Side-chain preferences of a nanobody modelled against an SCP2 domain-containing protein

An isoleucine on a beta strand marks the site considered here, on an SCP2 domain-containing protein from Ditrysia. With a nearby valine and threonine it forms a largely nonpolar patch, bordered by loops that carry a glutamate and an arginine.

The target sequence is: MTHSEMGASQSELSDANSKGDLVSRIKSKVENADKDKAREVGGVFLFNIIKGTSVYSWTMDLNEVTVYEGEPTKDPDTTFTLNEHYFKQLVQGKEDARVIMQAGRCSVTGDIMRAMKLEPYIKLS

The starting nanobody sequence is: QLQLVESGGGLVQAGGSMRLSCAASRNIRRYLMGWHRQAPGKQRELVAKILFRVTDYADSVKGRFTISRDNTKNTVYLQMNSLKVEDTAVYYCAAYSVREGDTYWGQGTQVTVSS

The predicted pose of the binder on its target:
């Protein structure tokens, strides 16, 4: 069972933060972006957002240039893990990603070099 | 089915230290792992949690307790320093499935802090 089926039907819903609107706004931003520039970054990025004892996962795919709820069907190139509070600060531009990572509040595994190119797609402000 | 077994509890004087261990029956790399505690007459409360390298703590234990894990041993630890009498409780290891929403619990280990 894959999360892609649920993600497609719930693309504007369900995340680990304030009522789900941040991930749906990221989805809109990515899917309206310059697709050629997005594909130059490329890669599949899994985000695990911790809220209490629940984990909400969503995926940014810069090969197909789409965002969806759940995990990818193939292993992601990079996995990010952070709690809801820091996810909100990151996407709203209230805190620098490097500061969050150095404080141990965001775990990054996999292809870190490609992940460094995500800021234009993840920040909403 | 994931099985969790806590160990390391016992009696300790206030101001002392103790390390709890939670051995898992299989790989826990992708589980959100947590320690909870329940004092007599109180509700079970989350003490600490960890997923990959991200940790979080209850306010009452910040600076005194450290959660960590060793994925090669499928084990989660809770290092407890500067222990207080109010830390007396049964401590439970928990695993929260990222995919399924299920929670797995250990049987618990008693920690008693004497003044």
């Amino acid at each position: 069972m894959t999360h892609s089926e649920m993600g497609a039907s719930q693309s504007e819903l369900s995340d680990a933060n304030s009522k789900g609107d941040l991930v749906s706004r990221i989805k809109s931003k990515v899917e309206n972006a310059d697709k050629d520039k997005a594909r130059e970054v490329g890669g599949v990025f899994l985000f695990n957002i911790i809220k209490g004892t629940s984990v909400y996962s969503w995926t940014m795919d810069l090969n197909e240039v789409t965002v969806y709820e759940g995990e990818p069907t193939k292993d992601p190139d990079t996995t990010f893990t952070l709690n809801e509070h820091y996810f909100k600060q990151l996407v709203q531009g209230k805190e620098d990603a490097r500061v969050i990572m150095q404080a141990g509040r965001c775990s990054v595994t996999g292809d870190i070099m490609r992940a460094m190119k995500l800021e234009p797609y993840i920040k909403l402000s | 089915q994931l099985q969790l077994v806590e160990s390391g509890g016992g009696l300790v004087q206030a101001g002392g230290s103790m390390r709890l261990s939670c051995a898992a029956s299989r790989n826990i790399r992708r589980y959100l792992m947590g320690w909870h505690r329940q004092a007599p007459g109180k509700q079970r409360e989350l003490v600490a949690k960890i997923l990959f390298r991200v940790t979080d703590y209850a306010d009452s234990v910040k600076g005194r307790f450290t959660i960590s894990r060793d994925n090669t041993k499928n084990t989660v630890y809770l290092q407890m320093n500067s222990l207080k009498v109010e830390d007396t409780a049964v401590y439970y290891c928990a695993a929260y499935s990222v995919r399924e929403g299920d929670t797995y619990w250990g049987q618990g280990t008693q920690v008693t802090v004497s003044s």

All structures and effects on binding are computed, not measured. Residues are numbered sequentially along each chain rather than by an antibody scheme. Every swap is made in the binder, within its recognition loops CDR1 to CDR3, and each design is built from and compared with the running best, initially the starting nanobody.

The first design swaps L to H at position 51 in CDR2, where the leucine rests against target I50, V55 and T81. The variant is predicted to be a far worse binder than the running best. It has no reliable pose from which to read contacts, but a polar, rigid imidazole is plausibly a poor match for this nonpolar patch.

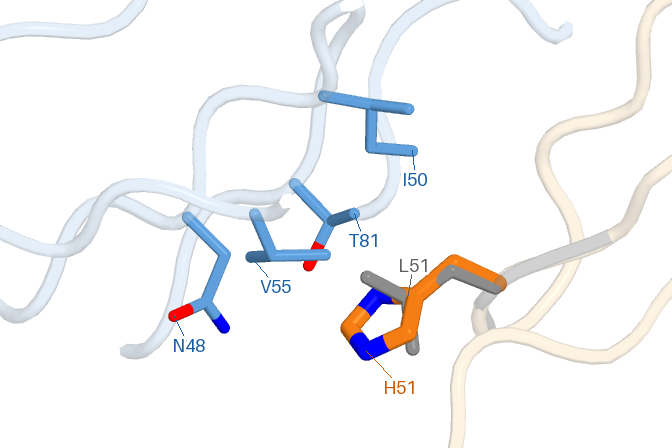
L to H at position 51 is overlaid on the earlier pose, with the old side chain in gray, the new in orange, and target N48, I50, V55 and T81 in blue. Only one of the repeated predictions is pictured each time, with dashes for its possible hydrogen bonds; the discussion ignores those that don't recur across predictions.

In CDR3, the binder's Y96 lies against target T53, and the next design swaps Y to K at position 96. This variant should bind less tightly than the running best. Its placement is uncertain, though one reading is that lysine trades a packing surface for a charge with no evident partner.

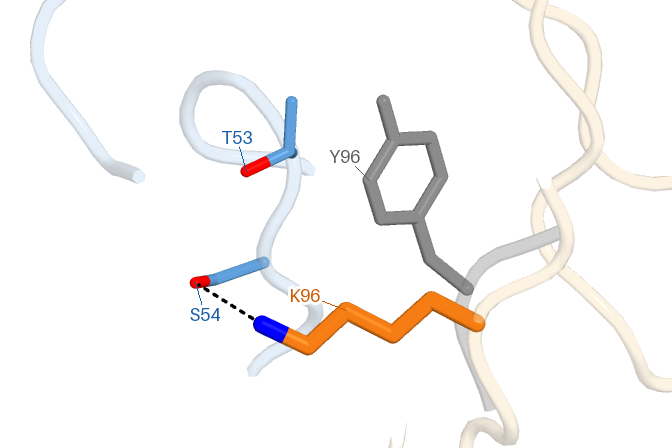
Y to K at position 96 is shown with target T53 and S54.

Swapping Y to T at position 96 replaces the same ring beside target T53 with a small, branched side chain. This makes predicted binding about the same, and the tyrosine stays. Threonine only grazes target T53, which suggests that the ring's packing is not indispensable.

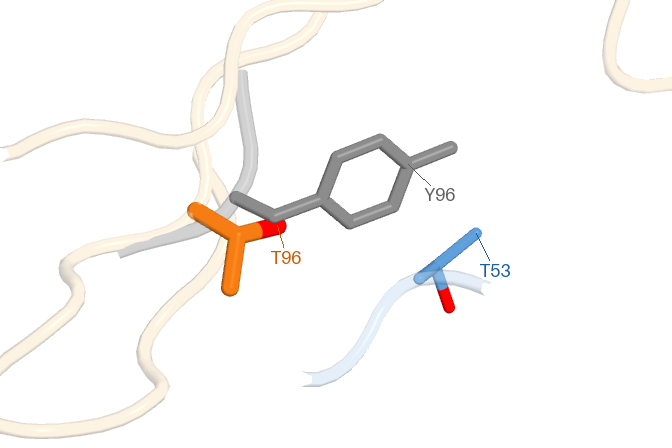
Y to T at position 96 is shown with target T53.

The binder's R30, in CDR1, forms a salt bridge with target E71. With R to N at position 30, modelled binding is far weaker than that of the running best. No dependable pose emerges. Asparagine is shorter than arginine and neutral, so loss of the charge pair is the likely cause.

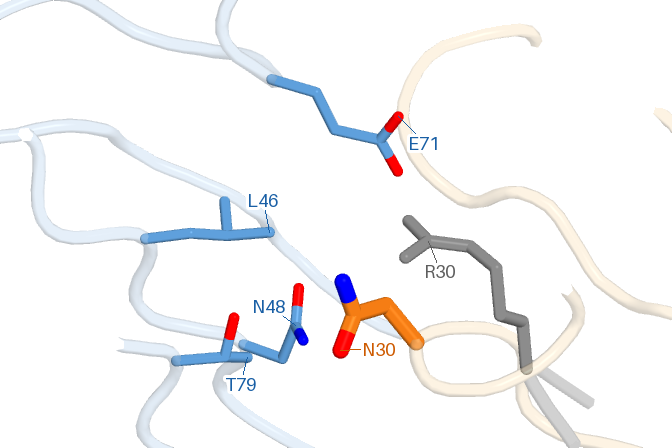
R to N at position 30 appears with target L46, N48, E71 and T79.

Also in CDR1, L to V at position 32 shortens a side chain that sits against target I50, T53 and V55. The prediction reads as a large loss for binding. The complex cannot be placed with confidence, but valine may simply lack the reach to cover this surface.

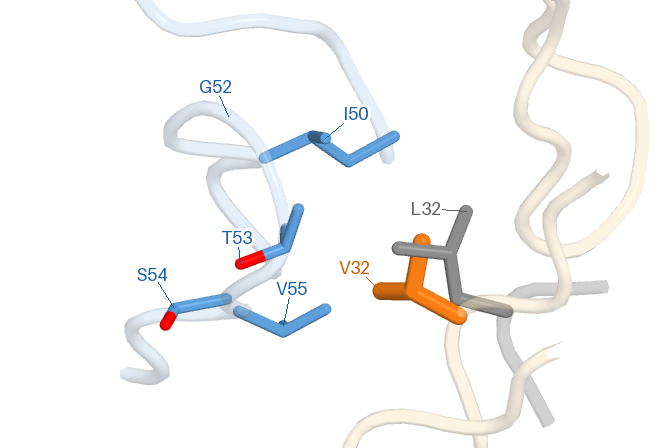
L to V at position 32 appears with target I50, G52, T53, S54 and V55.

Another design returns to the tyrosine that meets target T53, swapping Y to S at position 96. After this swap the nanobody is expected to bind more loosely, and its pose is unresolved. Since threonine is tolerated where serine and lysine are not, the position may need some compact nonpolar surface, which a ring or threonine's methyl group could supply.

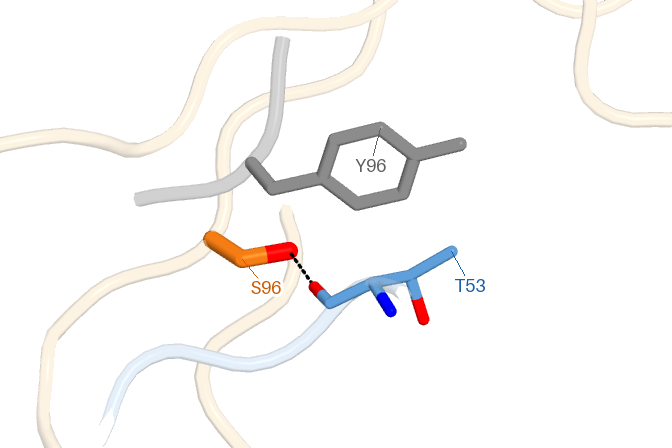
Y to S at position 96 is drawn beside target T53.

Two CDR2 swaps come together, L to I at position 51 and R to F at position 53. The leucine contacts target I50, V55 and T81, while the arginine only brushes target G104 and S107. The variant is computed to be a far worse binder than the running best, with no trustworthy pose. Isoleucine branches nearer the backbone and may fit the patch badly, or phenylalanine may disturb the loop, but the two effects cannot be separated.

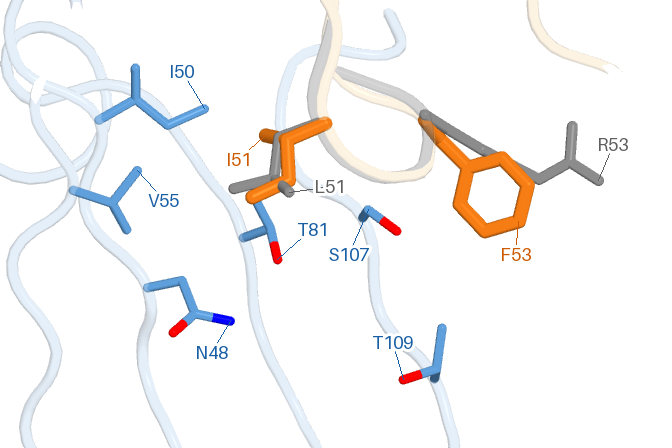
L to I at position 51 and R to F at position 53 are overlaid on the earlier pose, with target N48, I50, V55, T81, S107 and T109.

Swapping L to M at position 32 puts a longer, unbranched chain where leucine meets target I50, T53 and V55. The variant should bind less tightly than the running best. Its geometry is uncertain, but the milder penalty compared with valine suggests that methionine supplies the reach without leucine's shape.

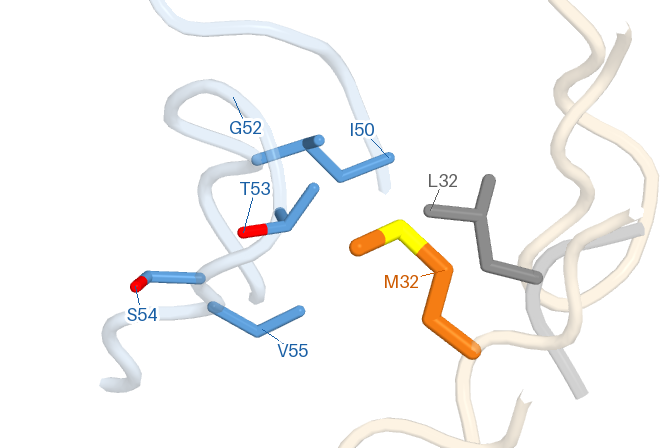
L to M at position 32 is shown with target I50, G52, T53, S54 and V55.

The next design combines R to G at position 53 with T to K at position 55. The arginine lightly touches target G104 and S107, and the threonine has no consistent partner on the target. Together the swaps make predicted binding stronger, and both are carried forward. The binder's G53 keeps the same faint contacts, its K55 makes a backbone hydrogen bond to target R105, and its unchanged D56 gains a salt bridge with that arginine. Glycine may let the loop settle closer, or removing an arginine may ease repulsion from target R105, although neither swap can be credited alone.

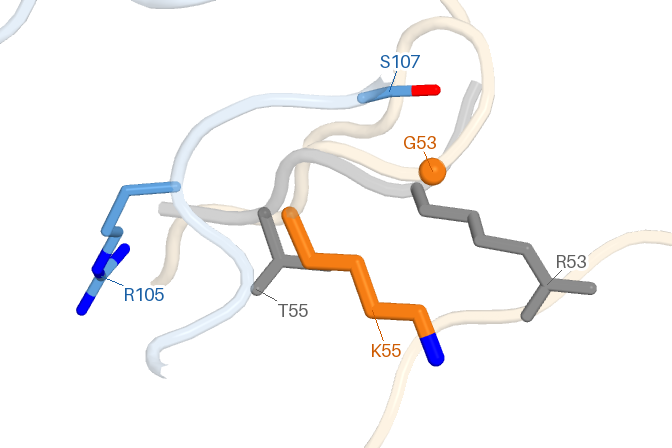
R to G at position 53 and T to K at position 55 are shown with target R105 and S107.

In this new running best, the binder's F52 leans on target T79 and T81. With F to D at position 52, predicted binding is far stronger, and the swap is kept. Aspartate still lies against target T81 but now hydrogen bonds to it, and adds a backbone hydrogen bond to target S107. Elsewhere, binder V54 gains packing against target R105, while binder L32 loses its packing against target T53. These hydroxyl-bearing strands appear to suit a small hydrogen-bond acceptor better than a large hydrophobic ring.

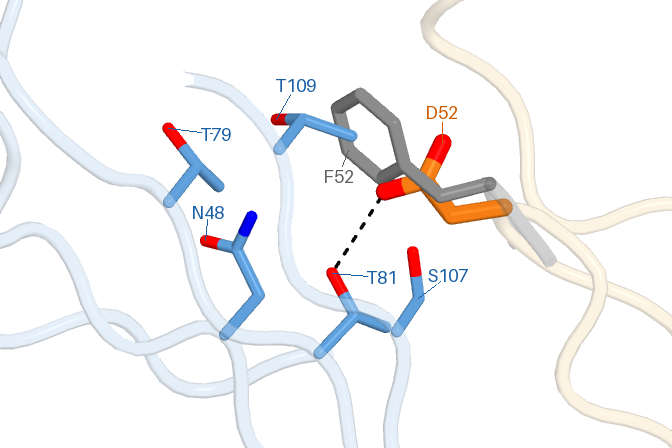
F to D at position 52 appears with target N48, T79, T81, S107 and T109.

Swapping D to T at position 52 then replaces the aspartate bonded to target T81 and S107. On the computed evidence, this is a large loss for binding. No reliable pose results. Being small and polar seems insufficient, perhaps because threonine lacks the carboxylate or because its branching strains the loop.

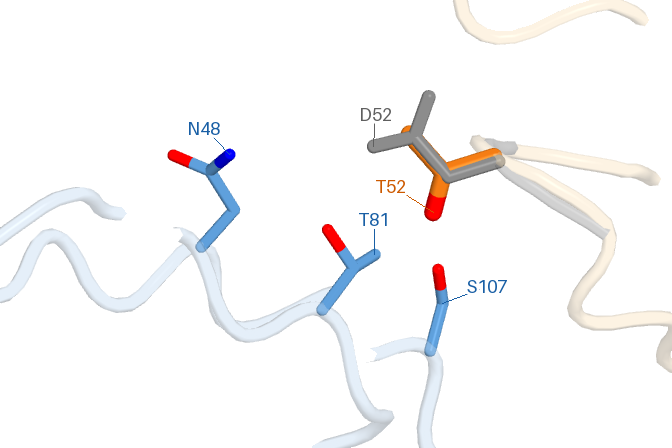
D to T at position 52 is overlaid on the earlier pose, with target N48, T81 and S107.

The same aspartate, with its bonds to target T81 and S107, is exchanged in D to H at position 52. After this swap the nanobody is predicted to bind more loosely. Histidine reproduces the aspartate's contacts, while binder L32 shifts its packing from target I50 to T53. The contacts at position 52 do not explain the loss, though charge, size or that shift could contribute.

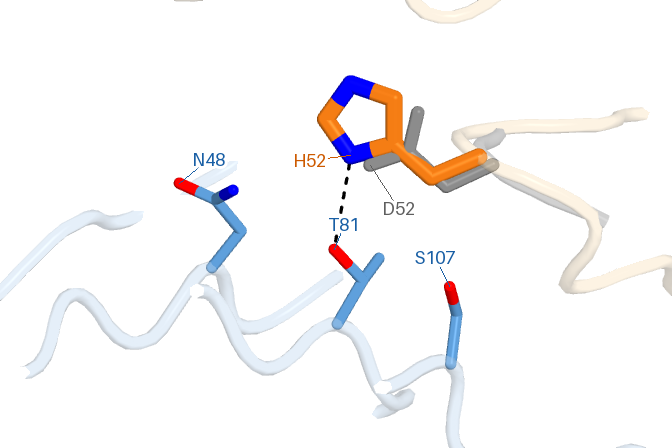
D to H at position 52 is drawn with target N48, T81 and S107.

In CDR3, R to F at position 99 replaces an arginine that forms a salt bridge with target E71. The variant is modelled as a far worse binder than the running best. Its placement is in doubt, but phenylalanine offers the glutamate neither a positive charge nor a conventional hydrogen bond, which probably accounts for the result.

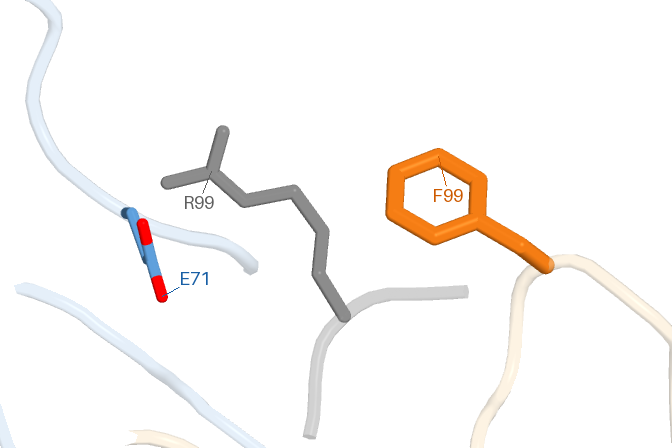
R to F at position 99 is overlaid on the earlier pose, beside target E71.

Swapping L to V at position 51 trims the side chain that covers target I50, V55 and T81. This variant should bind less tightly than the running best. Valine reaches only target I50, and binder L32 again moves from target I50 to T53. Along with the other variants at position 51, this suggests that the patch selects for leucine's length and shape as well as its nonpolar character.

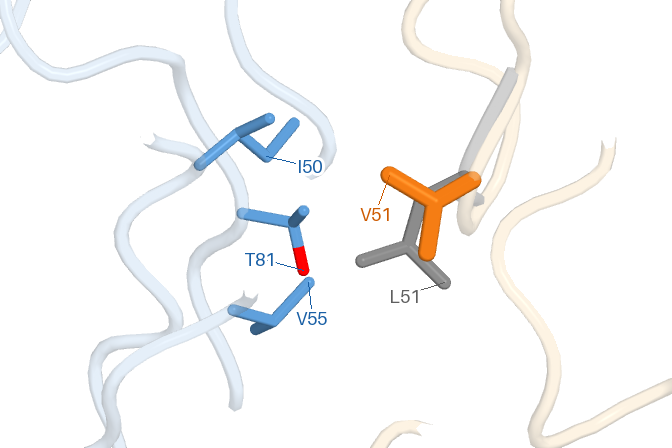
L to V at position 51 is shown with target I50, V55 and T81.

The swap of E to T at position 100 alters a CDR3 residue with no persistent target contact. It makes predicted binding stronger and is carried forward. Threonine has no lasting contact either, so direct interactions do not explain the gain. Removing a negative charge may reduce longer-range repulsion from target E71 or change the loop's preferred shape.

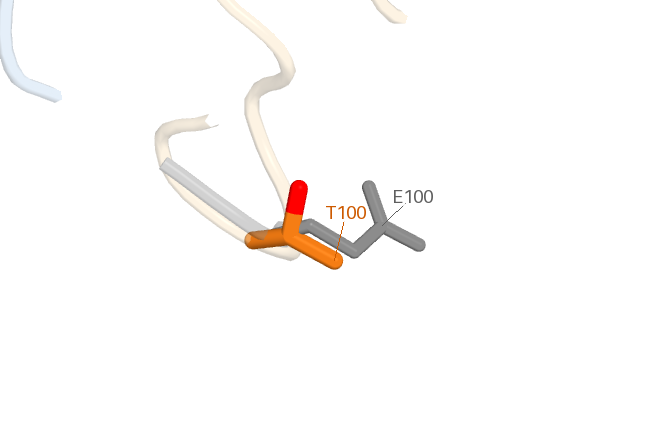
E to T at position 100 is shown with no target residue near enough to draw.

In the resulting running best, the binder's R99 only skims target E71. With R to Y at position 99, predicted binding is weaker, even though the tyrosine packs against that glutamate. As both aromatic replacements lose ground, the positive charge may matter even without a steady salt bridge.

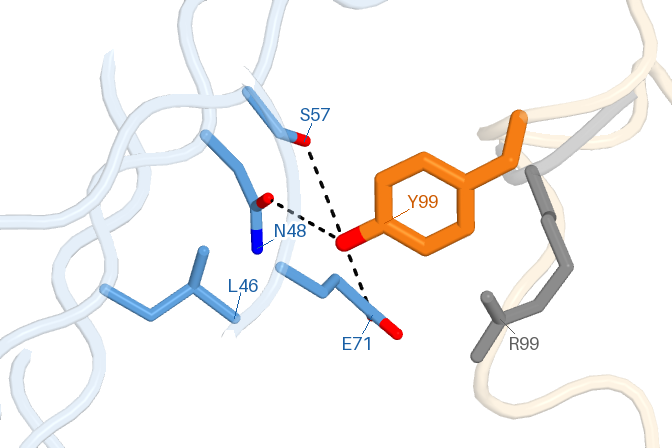
R to Y at position 99 appears with target L46, N48, S57 and E71.

The best design of the series carries F to D at position 52, R to G at position 53, T to K at position 55 and E to T at position 100. It is predicted to bind far better than the starting nanobody, and its interface is modelled with confidence.

Its sequence is: QLQLVESGGGLVQAGGSMRLSCAASRNIRRYLMGWHRQAPGKQRELVAKILDGVKDYADSVKGRFTISRDNTKNTVYLQMNSLKVEDTAVYYCAAYSVRTGDTYWGQGTQVTVSS

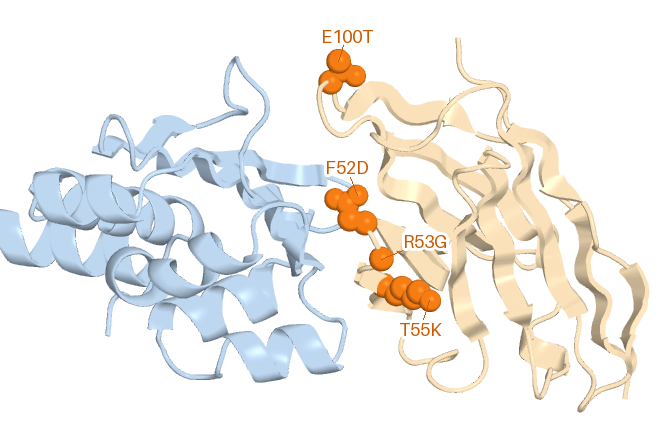
The whole final complex is shown with the target in pale blue, the binder in pale orange, and side chains that differ from the start as orange spheres.

For this target, the predictions favor a closely fitted nonpolar core with polar contacts around it. Leucines at binder positions 32 and 51 cover target I50 and V55, supported by binder V54 and V98, which are not varied here. Around them, binder R30 pairs with target E71, binder K49 hydrogen bonds to the backbone of target G52, and binder D52 engages target T81 and S107. Binder G53 and K55 are favored as a pair, with binder K55 and D56 holding target R105. In CDR3, the preferences are tyrosine or threonine at position 96, arginine at 99, and threonine over glutamate at 100. The predictions argue against shortening or reshaping either leucine, giving up either arginine, placing phenylalanine, threonine or histidine at position 52, and placing lysine or serine at position 96.